# Mutations in an antibody Fv against a SnoaL-like domain

The target was a SnoaL-like domain-containing protein from Venturiales.

Target sequence: MKLAFILSTATFAWATELRPNPKATPNCPGRPVSPAEQLCIFKDFVNLFYIKKDIPTAFQTHVLESYIQHNPNFPSGRQIAQDGLAKYIPPLNITVAKISLSDSTGWVMAKQVTAAQHAEGKGAYTVVVDVFRMDGSCVVEHWDVVQPRPVGASNPLAMLDRQGFGDVVRGCDAKVR

Starting Fv, numbered sequentially along each chain: VH: EVQLVESGGGLVQPGGSLRLSCAASGFTLSSYPMSWVRQAPGKGLEWVSVILQQGFTDYADSVKGRFTISRHNSKNTLYLQMNSLRAEDTAVYYCARNGKGLDVWGQGTTVTVSS VL: DIVMTQSPSFLSASVGDRVTITCRASQGSKYSKVAWYQQKPGKAPKLLIYANSKLHSGVPSRFSGSGSGTEFTLTISSLQPEDFATYYCQQEYVFFSMTFGQGTKLEIK

All structures and outcomes here came from computed predictions of the interface, not from measurements.

## Heavy D58W and light S97G

Heavy D58 lay against target K87 and Y88, forming a salt bridge with the lysine, which light S97 only grazed. The candidate outperformed the starting Fv in silico and became the working design. Heavy W58 retained both neighbours in a shifted pose, while light G97 made no stable contact. A broad indole may have suited these long side chains better than a carboxylate, although neither mutation was isolated.

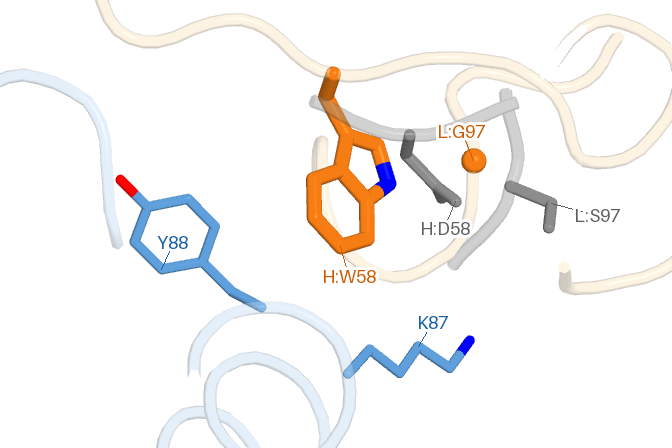
Heavy D58W and light S97G beside target K87 and Y88, with old side chains gray, new ones orange and target residues blue. Each close-up shows one of several predicted models, with close polar atoms joined by dashes; the text goes by what most predictions agree on, which may be fewer bonds.

## Heavy W58D/G99S and light N52A/G97S

Of these residues, only heavy W58 touched the target, at K87 and Y88. This candidate underperformed the working design and was dropped. Heavy D58 regained its salt bridge, light S97 brushed target K87, and the other two made no lasting contact. The charge pair apparently did not compensate for the lost aromatic surface.

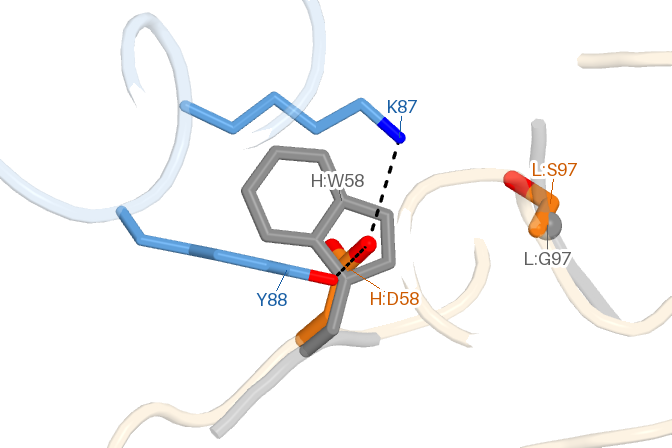
Heavy W58D and light G97S near target K87 and Y88, with the old binder superimposed on the new pose.

## Heavy L52N and light Y93V

Heavy L52 contacted target N73 and F74; light Y93 rested on target P75 and I80, hydrogen-bonding to the latter's backbone. The pair underperformed severely and was discarded. No reliable pose emerged, so contacts could not show which mutation was responsible.

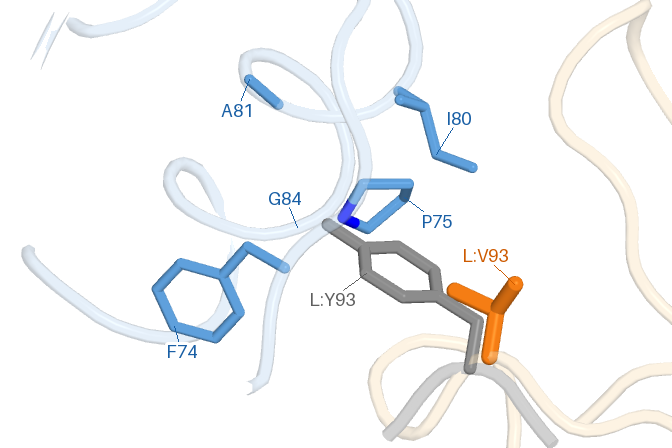
Light Y93V with target F74, P75, I80, A81 and G84.

## Heavy L52N and light Y31N

The same heavy mutation, beside target N73 and F74, accompanied replacement of light Y31, which covered target P75, S76 and G77. Again the candidate underperformed by a wide margin and could not be placed with confidence. The shared loss of a hydrophobic leucine was a plausible cause, but was not tested alone.

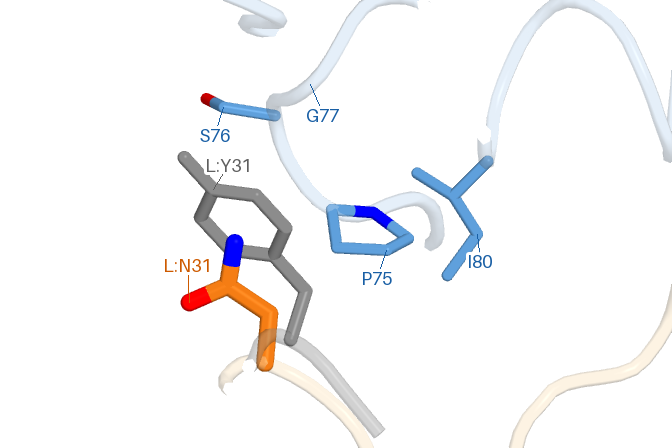
Light Y31N, overlaid on the earlier pose, near target P75, S76, G77 and I80.

## Light Y31F/F95Y

Light Y31 lay along target P75 to G77, while light F95 met target F74, G84 and Y88 and made a backbone hydrogen bond to K87. In silico, the candidate underperformed, leaving the working design unchanged. The pose moved: light F31 lost target G77, and light Y95 touched target F74, I80, A81 and G84 but not Y88. An added hydroxyl may have fitted this largely nonpolar patch poorly.

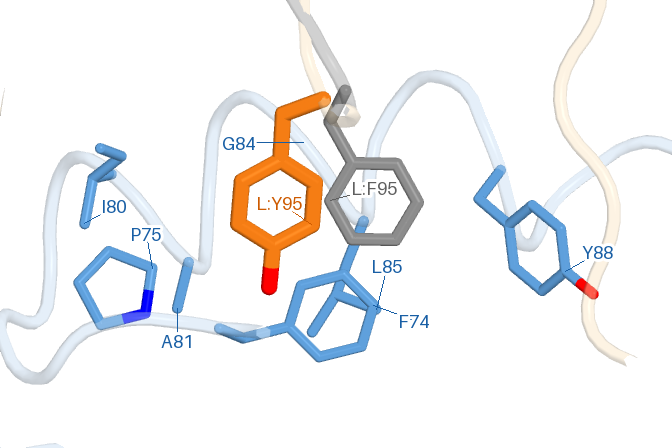
Light F95Y among target F74, I80, A81, G84 and Y88.

## Light Y31H/F96I

Here light Y31, on the target's P75 to G77 loop, changed together with light F96, which touched target I80 and D83. The result greatly underperformed the working design and was set aside. Without a credible pose, the contacts offered no explanation.

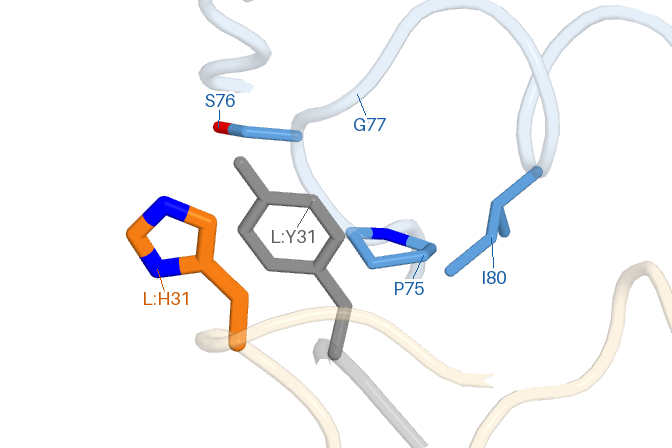
Light Y31H beside target P75, S76, G77 and I80.

## Heavy F56A and light S29Y/Y31E/F96L

Heavy F56 leaned on target Y88, and light S29 scarcely reached target I80. Light Y31 covered target P75 to G77, and light F96 met target I80 and D83. Together the mutations outperformed the working design, and all four were carried forward.

In a shifted pose, light Y29 lay across target Q79, I80 and D83 and hydrogen-bonded to the aspartate. Light E31 touched target S76 and I80, light L96 kept I80, and heavy A56 only skimmed target Y88. The new tyrosine's hold on the helix may have outweighed the removal of three rings elsewhere, though individual contributions remained unresolved.

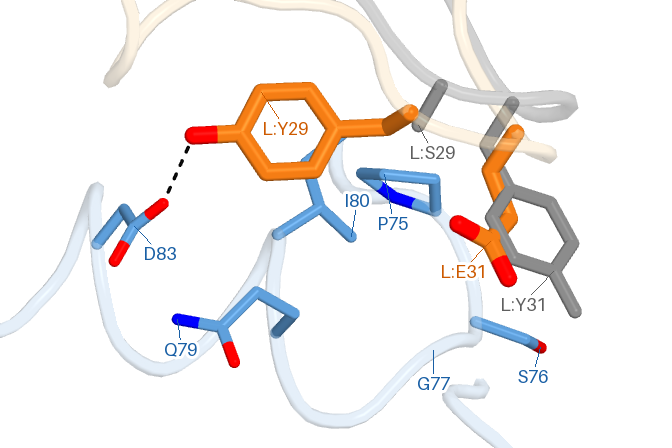
Light S29Y/Y31E with target P75, S76, G77, Q79, I80 and D83.

## Light F95L

Light F95 now sat against target F74, P75, I80 and G84. Leucine outperformed it in silico and was retained. Light L95 contacted target F74, G84, L85 and Y88, while neighbouring light L96 moved from target I80 to D83 and G84. The gain belonged to this single mutation, probably because a smaller, branched hydrophobe fitted better between loop and helix.

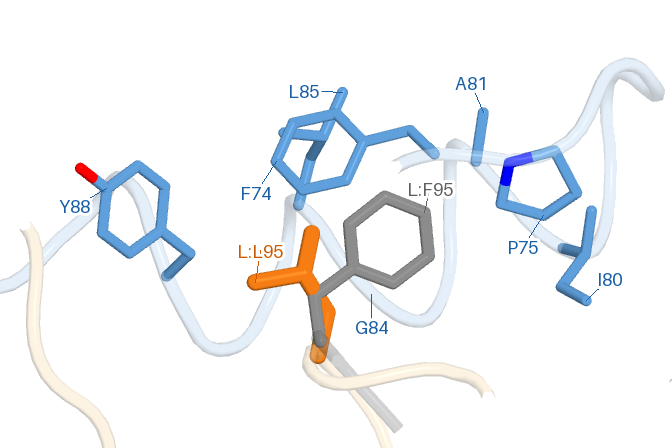
Light F95L among target F74, P75, I80, G84, L85 and Y88.

## Light Y29E/L95Y

Light Y29 engaged target Q79, I80 and D83, and light L95 nestled among target F74, G84, L85 and Y88. Replacing both gave a candidate that underperformed sharply and was rejected. In the altered pose, light E29 had no stable contact, and light Y95 exchanged target G84, L85 and Y88 for P75, I80 and a backbone hydrogen bond to K87. Repulsion from target D83 and excess bulk at light 95 could both have contributed.

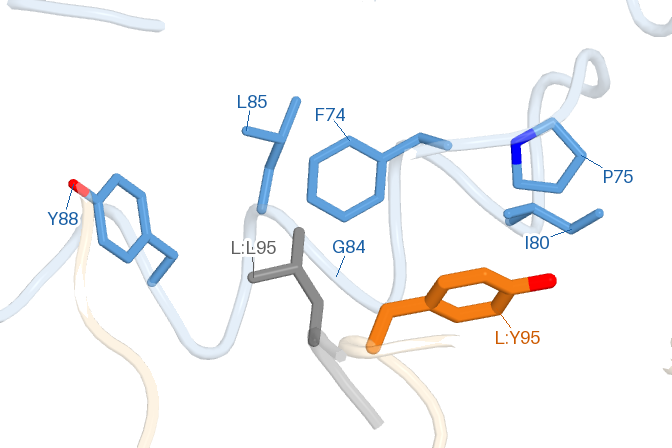
Light L95Y with target F74, P75, I80, G84, L85 and Y88.

## Heavy Q53E and light V94I

Heavy Q53 hydrogen-bonded to target N73, and light V94 touched target F74. The candidate roughly matched the working design and was not adopted. Heavy E53 preserved the bond, presumably because glutamate also offers an acceptor oxygen, while light I94 merely brushed target N73.

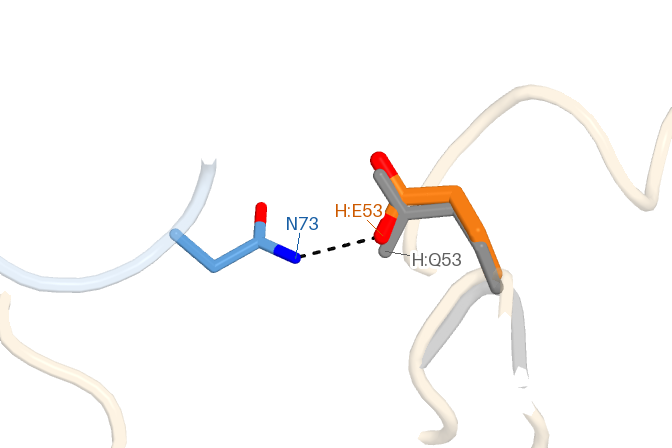
Heavy Q53E beside target N73.

## Light Y93S/L96W

Light Y93 spanned target F74, P75 and I80; light L96 adjoined target D83 and G84. This combination underperformed in silico and was not kept. Light S93 hardly reached target P75, light W96 gained no new partners, and light L95 lost target L85. Serine may have been too small to pack, or tryptophan may have displaced its neighbour.

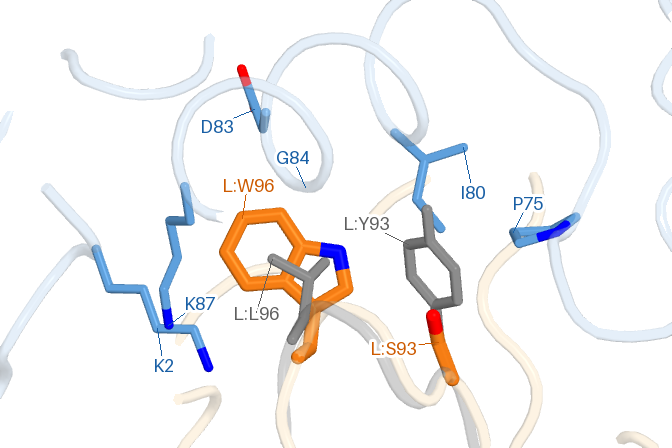
Light Y93S/L96W near target P75, I80, D83 and G84, with the old binder overlaid on the new pose.

## Heavy P33V and light V94L

Heavy P33 grazed target N73, while light V94 rested on target F74. Predicted performance was essentially unchanged, so the working design stood. Each replacement reproduced its predecessor's contact, suggesting tolerance of modest nonpolar changes.

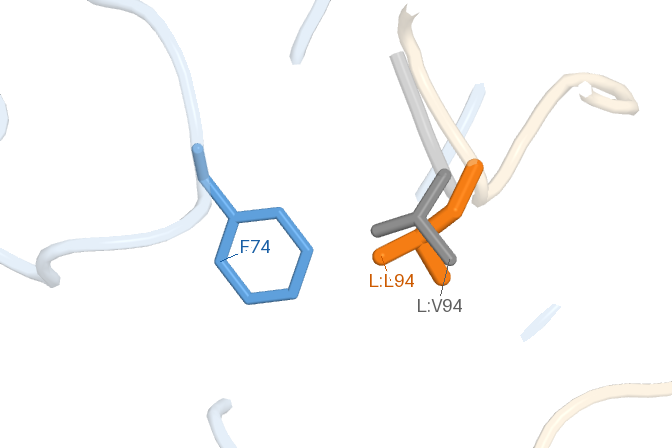
Light V94L beside target F74, with the old binder superimposed on the new pose.

## Heavy Q54V and light Y93V

Heavy Q54 touched target V146 on a strand, and light Y93 covered target F74, P75 and I80. The candidate outperformed the working design and replaced it. Heavy V54 kept target V146, light V93 kept target P75 and I80, and heavy W58 gained target F74. Compact hydrophobes plausibly suited these nonpolar partners. Light Y93V was thus acceptable here, pointing to heavy L52N or the different background in its earlier failure.

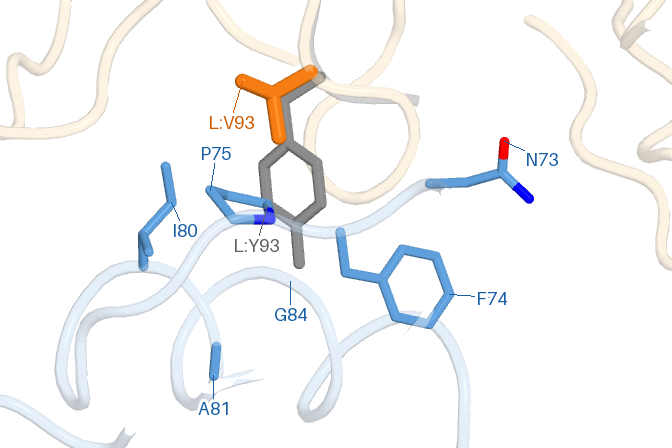
Light Y93V with target N73, F74, P75 and I80.

## Light Y29F/L95F

Light Y29 contacted target Q79 and I80 and hydrogen-bonded to D83; light L95 met target F74, G84 and L85. The double phenylalanine candidate underperformed heavily and was abandoned. Light F29 lost target D83 altogether, whereas light F95 kept the leucine's partners and added target A81. The missing hydroxyl likely mattered, although phenylalanine had already fared worse than leucine at light 95.

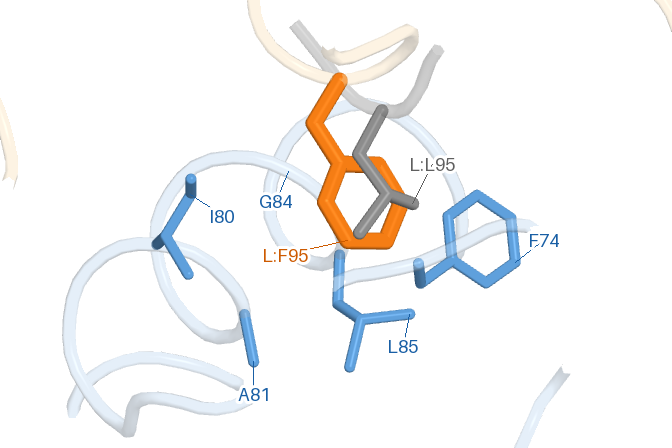
Light L95F among target F74, I80, A81, G84 and L85.

## The final design and the target's preferences

The best design carried heavy Q54V/F56A/D58W and light S29Y/Y31E/Y93V/F95L/F96L/S97G. It far outperformed the starting Fv in silico, with a confidently predicted interface.

Final sequence: VH: EVQLVESGGGLVQPGGSLRLSCAASGFTLSSYPMSWVRQAPGKGLEWVSVILQVGATWYADSVKGRFTISRHNSKNTLYLQMNSLRAEDTAVYYCARNGKGLDVWGQGTTVTVSS VL: DIVMTQSPSFLSASVGDRVTITCRASQGYKESKVAWYQQKPGKAPKLLIYANSKLHSGVPSRFSGSGSGTEFTLTISSLQPEDFATYYCQQEVVLLGMTFGQGTKLEIK

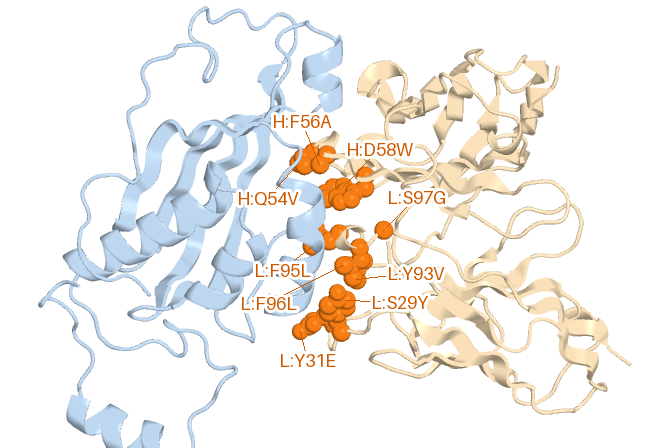
The final complex, with the target pale blue, the binder pale orange and mutated side chains as orange spheres.

The predictions favored mostly hydrophobic coverage of the target's N73 to S76 loop and the following helix. Leucine at light 95, against target F74, G84 and L85, had the clearest support. Evidence from combined mutations favored tyrosine at light 29 to hydrogen-bond with target D83, tryptophan at heavy 58 against target F74 and Y88, and compact hydrophobes at heavy 54 and light 93 and 96. Either glutamine or glutamate at heavy 53 could bond to target N73.

The predictions disfavored aromatic rings at light 95 and candidates that removed the light 29 tyrosine, placed asparagine at heavy 52, or paired serine at light 93 with tryptophan at light 96. Asparagine and histidine at light 31 also appeared only in candidates that fared poorly. Overall, fit seemed to matter more than side-chain size.